# Editing a minibinder against a DUF423-domain-containing protein

A binder for this site had to meet two kinds of chemistry with a single helix. The target, a DUF423-domain-containing protein from Kickxellaceae, offered a largely helical surface on which charged and polar side chains gave way to a hydrophobic stretch of leucine and alanine.

Target sequence: MSSLALKCAAVLGASGVALGAYGSHRLKKLGVEPGQIESWGAASRYQLIHAAALLAFSATGRTARYAPALWTAGVTMFSGSIYCLVLNKERFKVLGPVTPLGGLLMIAGWLALLAP

Starting minibinder, 94 residues: NKIKKIIKKGAKINIKLLKGAIKIDSKMSKDIYDTYIEYLNNPDDKEKRKELKDEIIYKTNGLQQTQTHFFVLMVVVTVITVKRVRREKRKQLQ

A model of the two together, with the target as the first chain:
Amino acid sequence: MSSLALKCAAVLGASGVALGAYGSHRLKKLGVEPGQIESWGAASRYQLIHAAALLAFSATGRTARYAPALWTAGVTMFSGSIYCLVLNKERFKVLGPVTPLGGLLMIAGWLALLAP
Amino acid sequence: NKIKKIIKKGAKINIKLLKGAIKIDSKMSKDIYDTYIEYLNNPDDKEKRKELKDEIIYKTNGLQQTQTHFFVLMVVVTVITVKRVRREKRKQLQ
């Protein structure tokens, strides 16, 4: 299961870099409000940090599955919902509550490291 | 002995990354500071103040992005180094 954490780290890491670059260049050219660009940037940074956490977890040899699963699901919900809301708030309005739920899952993932 | 060389190589790469991060961080921080000083020097120009505020937000976002990229790269180097150490330890047990 450490190989699954590594695969998740790779996907989230690569896409996090690409999405961060998109926010810095394309959204600015499209005239997106600075506050929304900041939210997008934060989403990509949370994604990159959790990709790094998954990569580090894959290197520990630990078999516990809860932290990597919660991190992956949580950051996908958190950052993914923000990306959608910035791109088209009206269409993705229903995703508003997904963002804080994703945040809670990420928190739970970090707390799961305390378990043996 | 060979394990020590692997660790030293990884540390060397991370020191280079950290030096690069500090250099770029210093340049970007100065740019943000200069923009903030210009903001303070234009107390009566509402249009200019909004433009400078937006610019500070853009530049701060860019600095934070750069810091995160360096952090992730250093984690990547560390993980690669750990894996190489483990591979070498397994070889020595054969």

All structures and outcomes described here came from computation, and none was measured experimentally.

The binder's second helix formed the starting interface. Its Asp54, Ile57 and Tyr58 gathered around target Pro34, while its Asn61, Gln64 and Gln65 hydrogen-bonded to target Arg45. Farther along, binder Thr68 and a row of valines covered target Leu48, Ala52, Leu55 and Ala59. Each round edited the best design so far and was compared with it. Residues below belong to the binder unless assigned to the target.

## Round 1: glutamate 47 to aspartate, lysine 83 to glutamine

Neither Glu47 nor Lys83 had a steady contact with the target. The variant was predicted to bind more strongly than the starting design, and both edits were kept. Asp47 still made no lasting contact and Gln83 only grazed target Ala59, so the contacts did not explain the gain.

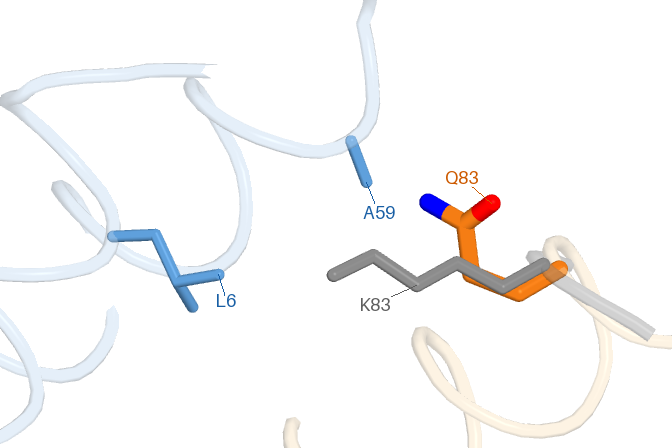
Lysine 83 to glutamine near target Leu6 and Ala59, with the old side chain gray, the new one orange and target residues blue. The close-ups each come from a single predicted structure, whose polar contacts are dashed; the text goes by what most predictions agree on, which may be fewer bonds.

## Round 2: glutamine 65 to isoleucine, phenylalanine 71 to isoleucine

Gln65 hydrogen-bonded to target Ser44 and Arg45, whereas Phe71 just brushed target Ala52. In the calculations, the edits appeared to compromise binding severely, and they were dropped. The variant could not be placed reliably on the target. Isoleucine's side chain cannot hydrogen-bond, which made position 65 the likelier cause.

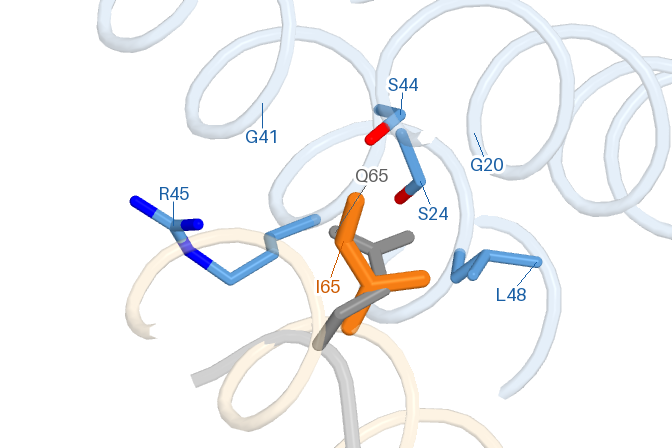
Glutamine 65 to isoleucine, with target Ser24, Ser44 and Arg45.

## Round 3: asparagine 61 to tyrosine, phenylalanine 71 to leucine

Asn61 was hydrogen-bonded to target Arg45, and Phe71 lightly touched target Ala52. When these edits were tried, modelled binding dropped sharply, and neither was retained. No dependable binding geometry emerged. A bulky tyrosine may have been unable to reproduce the small amide's bonding, although the shared loss of Phe71 could have contributed both here and in round 2.

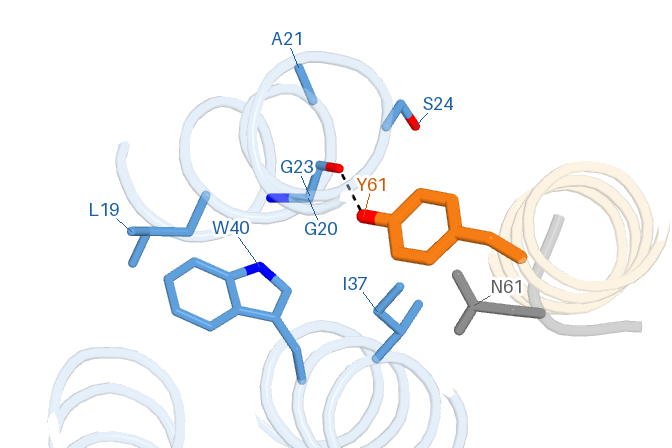
Asparagine 61 to tyrosine, with target Gly20, Ser24, Ile37 and Trp40.

## Round 4: tyrosine 58 to leucine, glycine 62 to aspartate, arginine 87 to glutamate

Tyr58 lay against target Lys28 and Pro34, while Gly62 and Arg87 had no steady partners. Where these edits were made, predicted affinity climbed, and all three were carried forward.

Leu58 kept the tyrosine's contacts and added target Ile37, Asp62 formed a salt bridge with target Lys28, and Ile57 now reached target Glu38. Glu87 stayed unengaged. A better hydrophobic fit beside a new charge pair plausibly explained the gain, but no edit was tested alone.

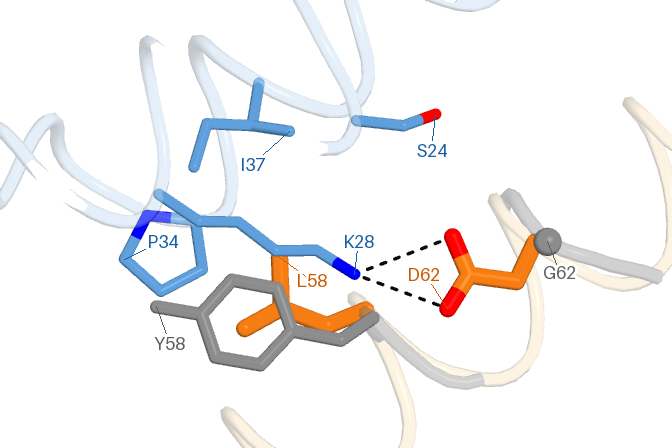
Tyrosine 58 to leucine and glycine 62 to aspartate, with target Lys28, Pro34 and Ile37.

## Round 5: asparagine 61 to aspartate, glutamine 64 to glutamate, threonine 68 to glutamate

Asn61 and Gln64 hydrogen-bonded to target Arg45, and Thr68 rested on target Arg45 and Leu48. If the binder took on these edits, its engagement was expected to be greatly impaired, so they were set aside. The complex had no trustworthy arrangement. Although acids can pair with arginine, clustered carboxylates may have repelled one another and been costly to strip of water.

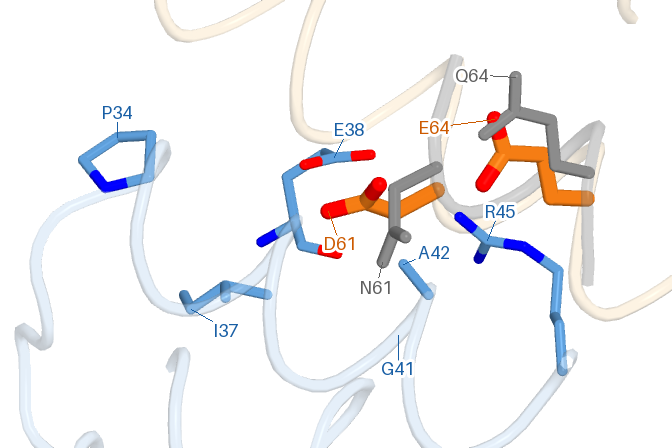
Asparagine 61 to aspartate and glutamine 64 to glutamate, overlaid on the earlier design's pose near target Glu38 and Arg45.

## Round 6: aspartate 54 to tyrosine, isoleucine 57 to methionine, glutamine 65 to glutamate

Asp54 touched target Pro34, Ile57 touched target Pro34 and Glu38, and Gln65 bonded to target Ser44 and Arg45. The variant was predicted to bind far more weakly than the best design so far and was discarded.

Tyr54 and Met57 both met target Pro34, but Leu58 lost it. Glu65 left the glutamine's partners, lying against target Gly20 and hydrogen-bonding to target Ser24. That shift, crowding around the proline, or both could have been responsible.

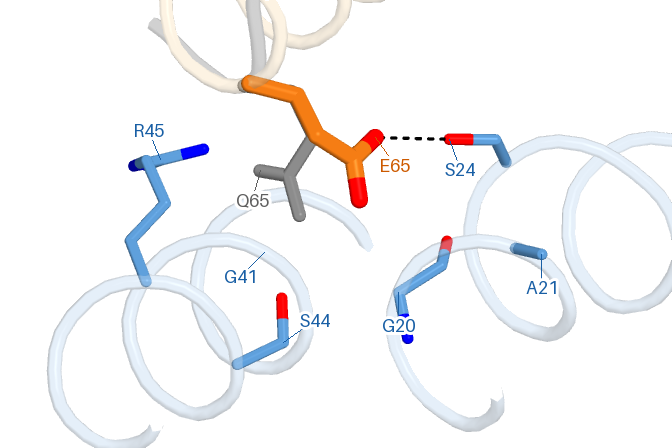
Glutamine 65 to glutamate, with target Gly20, Ser24, Ser44 and Arg45.

## Round 7: leucine 58 to aspartate, glutamine 83 to arginine, arginine 86 to glutamine

Leu58 sat against target Lys28, Pro34 and Ile37, Gln83 skimmed target Met1 and Ala59, and Arg86 hydrogen-bonded to the backbone of target Ala59 and Thr60. Computation suggested that the edits badly compromised binding, and none was kept. The binder's placement became uncertain. Putting a charge against proline and isoleucine was a plausible cause, though the other edits could not be excluded.

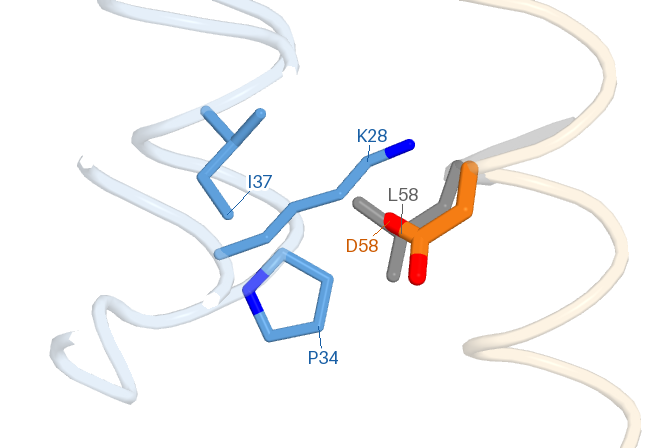
Leucine 58 to aspartate, overlaid on the earlier design's pose near target Lys28, Pro34 and Ile37.

## Round 8: phenylalanine 70 to tyrosine, valine 79 to tyrosine

Phe70 had no steady contact, and Val79 lay on target Leu55, Ala56 and Ala59. With the tyrosines in place, modelled binding rose, and both were carried forward. Tyr70 remained unengaged, while Tyr79 covered target Leu55 and Ala59 but no longer Ala56. A broad ring may have suited this hydrophobic patch, but the contacts alone did not account for the improvement or show which edit produced it.

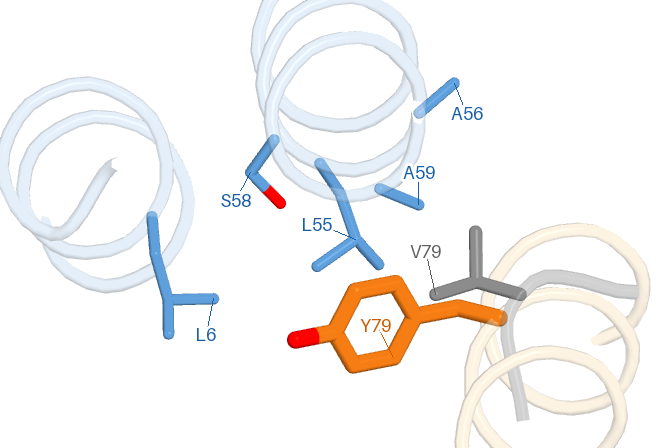
Valine 79 to tyrosine, with target Leu55, Ala56 and Ala59.

## Round 9: threonine 68 to isoleucine, arginine 86 to leucine

Thr68 contacted target Arg45 and Leu48, and Arg86 bonded to the backbone of target Ala59. Where these edits were made, computed affinity was roughly preserved, and the best design so far stayed unchanged.

Ile68 additionally reached target Ile49, Leu86 disengaged, and Asn61 lost its backbone hydrogen bond to target Arg45. Extra hydrophobic contact may have offset the lost bonds, or neither edit may have mattered much.

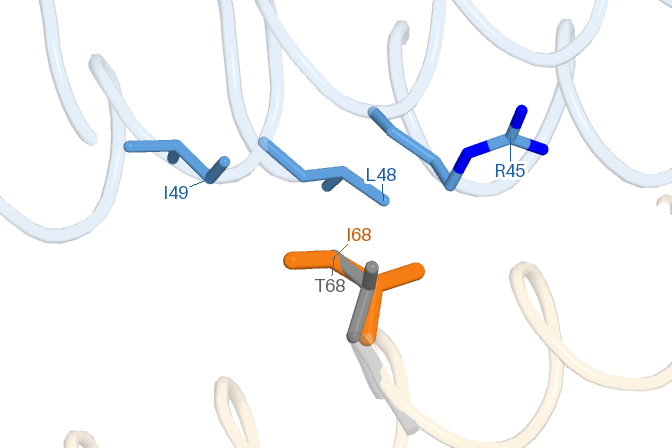
Threonine 68 to isoleucine, with target Arg45, Leu48 and Ile49.

## Round 10: asparagine 61 to tryptophan, glutamine 64 to tryptophan

Both original amides hydrogen-bonded to target Arg45. If the binder took on the tryptophans, its engagement was expected to suffer heavily, and they were rejected. No convincing bound structure was found. The large indole rings probably crowded the site and could not accept hydrogen bonds from arginine as amide oxygens do.

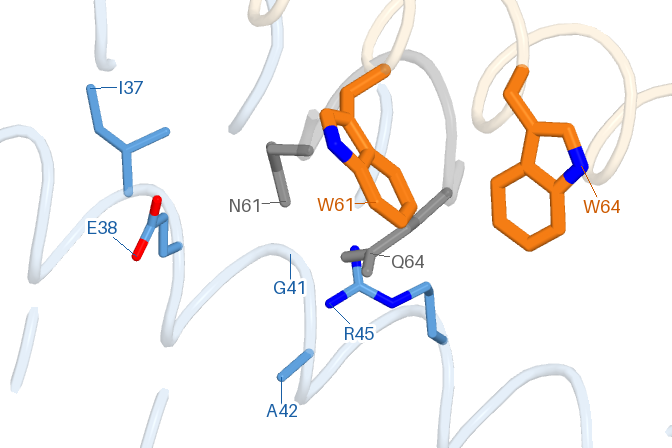
Asparagine 61 and glutamine 64 to tryptophan, with target Gly41, Ala42 and Arg45.

## Round 11: aspartate 54 to glycine, asparagine 61 to isoleucine

Asp54 touched target Pro34 and lay near the like charge of target Glu33, while Asn61 bonded to target Arg45. Much weaker binding was predicted for the variant, which was not retained.

Gly54 made no steady contact, Ile61 settled on target Ile37 and Glu38 without bonding to the arginine, and Ile57 lost target Glu38. Any relief of repulsion was apparently outweighed by the missing interactions or by glycine's tendency to loosen helices.

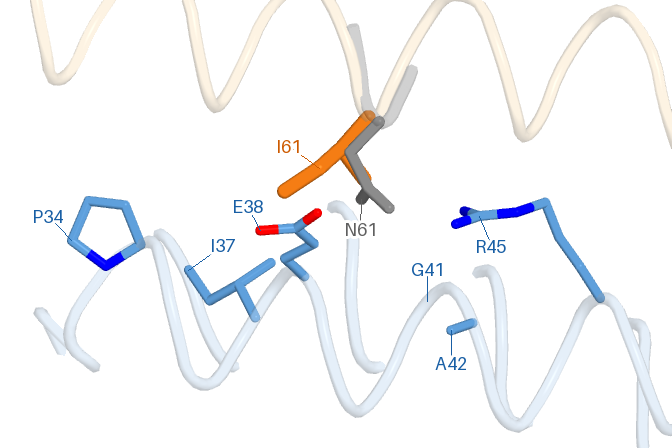
Asparagine 61 to isoleucine, with target Ile37, Glu38 and Arg45.

## Round 12: glutamine 65 to methionine, threonine 68 to asparagine

Gln65 linked target Ser44 and Arg45, and Thr68 leaned on target Arg45 and Leu48. In the calculations, the pair appeared to weaken binding greatly and was dropped. New contacts could not be assigned with confidence. Methionine has similar reach to glutamine but lacks its amide, and asparagine may have been too polar beside the target's leucine.

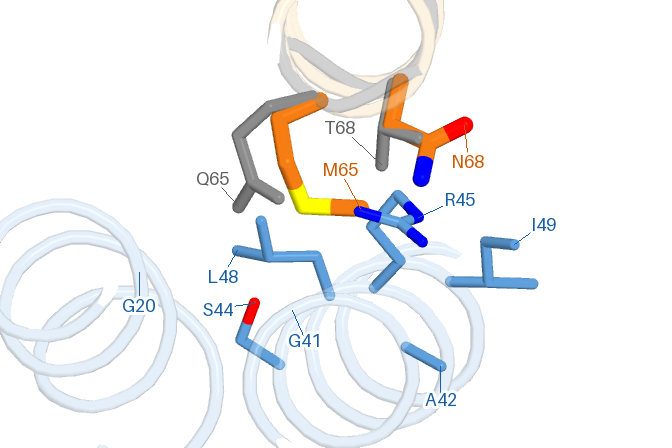
Glutamine 65 to methionine and threonine 68 to asparagine, overlaid on the earlier design's pose near target Ser44, Arg45 and Leu48.

## Round 13: leucine 58 to tyrosine, aspartate 62 to glycine, tyrosine 79 to valine

Leu58 met target Pro34 and Ile37, Asp62 paired with target Lys28, and Tyr79 covered target Leu55 and Ala59. When the starting residues were restored, modelled binding fell, so the reversions were not kept.

Tyr58 traded target Ile37 for Lys28, the salt bridge vanished, and Val79 kept the tyrosine's partners. Ile57 also lost target Glu38, and Asn61 its backbone bond to target Arg45. This was consistent with a benefit from the region around positions 58 and 62, without isolating it.

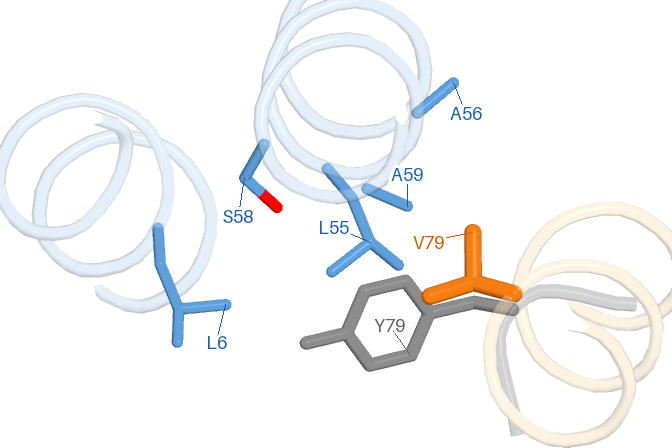
Tyrosine 79 to valine, with target Leu55 and Ala59.

## Round 14: glutamine 65 to asparagine, tyrosine 79 to glutamate

Gln65 bonded to target Ser44 and Arg45, and Tyr79 rested on target Leu55 and Ala59. Where these edits were made, predicted affinity fell steeply, and both were discarded.

Asn65 still bonded to target Arg45 but exchanged target Ser44 for Ser24. Glu79 held only target Leu55, and Asn61 lost its backbone bond. The shorter amide may have lacked reach, and a carboxylate probably suited the hydrophobic patch poorly.

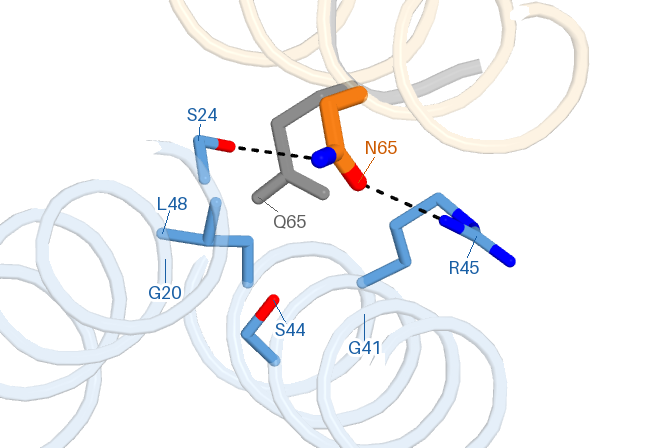
Glutamine 65 to asparagine, with target Ser24, Ser44 and Arg45.

## Round 15: leucine 58 to tyrosine, valine 75 to phenylalanine

Leu58 contacted target Pro34 and Ile37, and Val75 sat on target Ala52. If the binder took on both rings, its engagement was expected to be strongly impaired, so neither was adopted.

Tyr58 added target Lys28, and Phe75 added target Leu55 and Ala56. However, Asp62 lost its salt bridge, Asn61 its backbone bond, and Val72 its contact with target Leu48. Because tyrosine 58 had accompanied a milder loss in round 13, the phenylalanine may have wedged the helices apart.

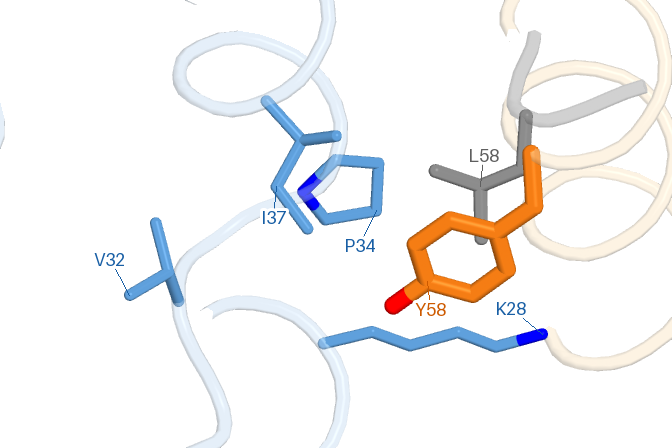
Leucine 58 to tyrosine, with target Lys28, Pro34 and Ile37.

## Round 16: leucine 58 to valine, aspartate 62 to alanine

Leu58 lay against target Pro34 and Ile37, beside the salt bridge from Asp62 to target Lys28. The variant was predicted to bind far less strongly and was set aside.

Val58 scarcely reached target Pro34, Ala62 had no partner, and Gln65 no longer nestled against target Arg45. Round 13 had removed the same salt bridge at less cost, suggesting that the shorter side chain at 58 contributed.

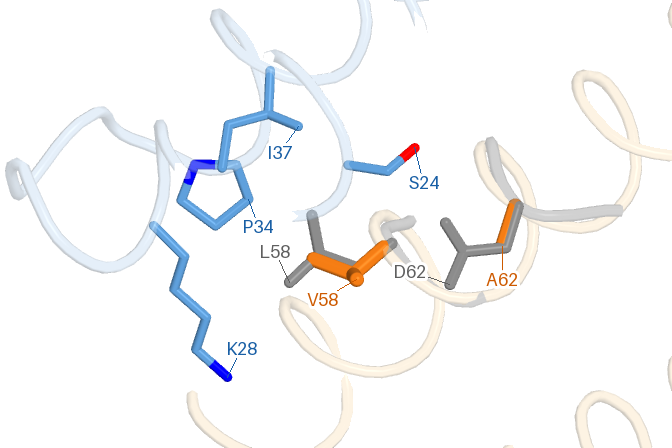
Leucine 58 to valine and aspartate 62 to alanine, with target Lys28, Pro34 and Ile37.

## Round 17: isoleucine 57 to asparagine, threonine 68 to tryptophan, valine 76 to leucine

Ile57 touched target Pro34 and Glu38, Thr68 touched target Arg45 and Leu48, and Val76 grazed target Leu55. By computation, the edits appeared to damage binding severely, and none was retained. The model gave no reliable docked position. Since position 68 had accommodated isoleucine, tryptophan may have been too large, although losing hydrophobic contact at 57 could also have mattered.

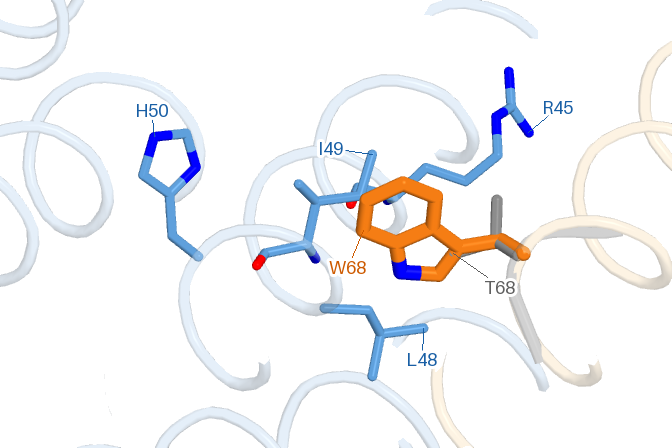
Threonine 68 to tryptophan, overlaid on the earlier design's pose near target Arg45, Leu48 and Ile49.

## Round 18: histidine 69 to phenylalanine, tyrosine 79 to leucine

His69 made glancing contact with target Leu48, and Tyr79 lay over target Leu55 and Ala59. When this pair was tried, modelled binding dropped greatly, and it was rejected. The bound arrangement was left unresolved. The earlier contacts did not explain so large a loss, since His69 was peripheral and position 79 had previously accommodated another aliphatic residue, valine.

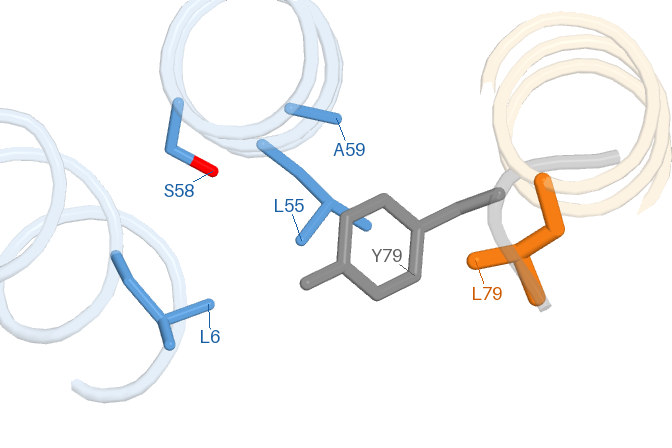
Tyrosine 79 to leucine, with target Leu6, Leu55 and Ala59.

## The final design and what the target favored

The best design overall came from round 8: NKIKKIIKKGAKINIKLLKGAIKIDSKMSKDIYDTYIEYLNNPDDKDKRKELKDEIILKTNDLQQTQTHYFVLMVVVTYITVQRVREEKRKQLQ

It carried Asp47 and Gln83 from round 1, Leu58, Asp62 and Glu87 from round 4, and Tyr70 and Tyr79 from round 8. Its interface was modelled with confidence, and its predicted binding was far better than that of the start.

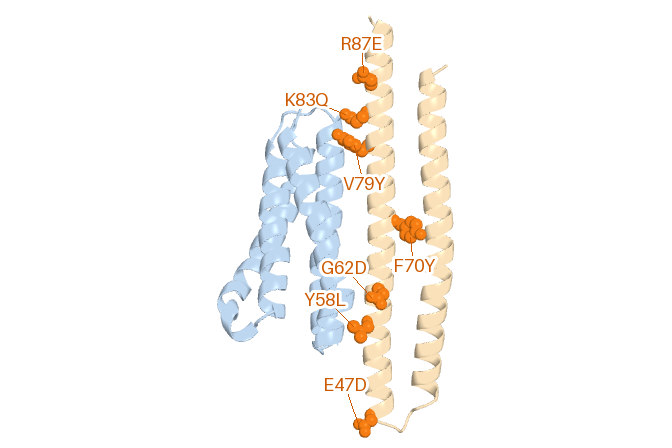
The whole final complex, with the target pale blue, the binder pale orange and side chains that differ from the start as orange spheres.

The predictions favored a helix with a neutral polar center: Asn61, Gln64 and Gln65 hydrogen-bonding to target Arg45, with Gln65 also reaching target Ser44. Every variant that altered these amides fared far worse, whether it introduced acids, hydrophobic groups or a shorter amide, although each carried more than one edit.

On one side of this center, the favored arrangement placed medium-sized aliphatic residues, Ile57 and Leu58, around target Pro34, with an acid at 62 facing target Lys28. On the other, it placed threonine or isoleucine at 68, compact valines at 72 and 75 against target Leu48 and Ala52, and Tyr79 over target Leu55 and Ala59. The bond from Arg86 to the target backbone appeared dispensable, at least alongside Ile68.

The same predictions argued against acids at 58 or 79, trimming 58 and 62 together, and large rings at 61, 64, 68 or 75. Added contact was no guarantee of improvement, and the designs that fared best covered the hydrophobic flanks while keeping the hydrogen bonds around target Arg45.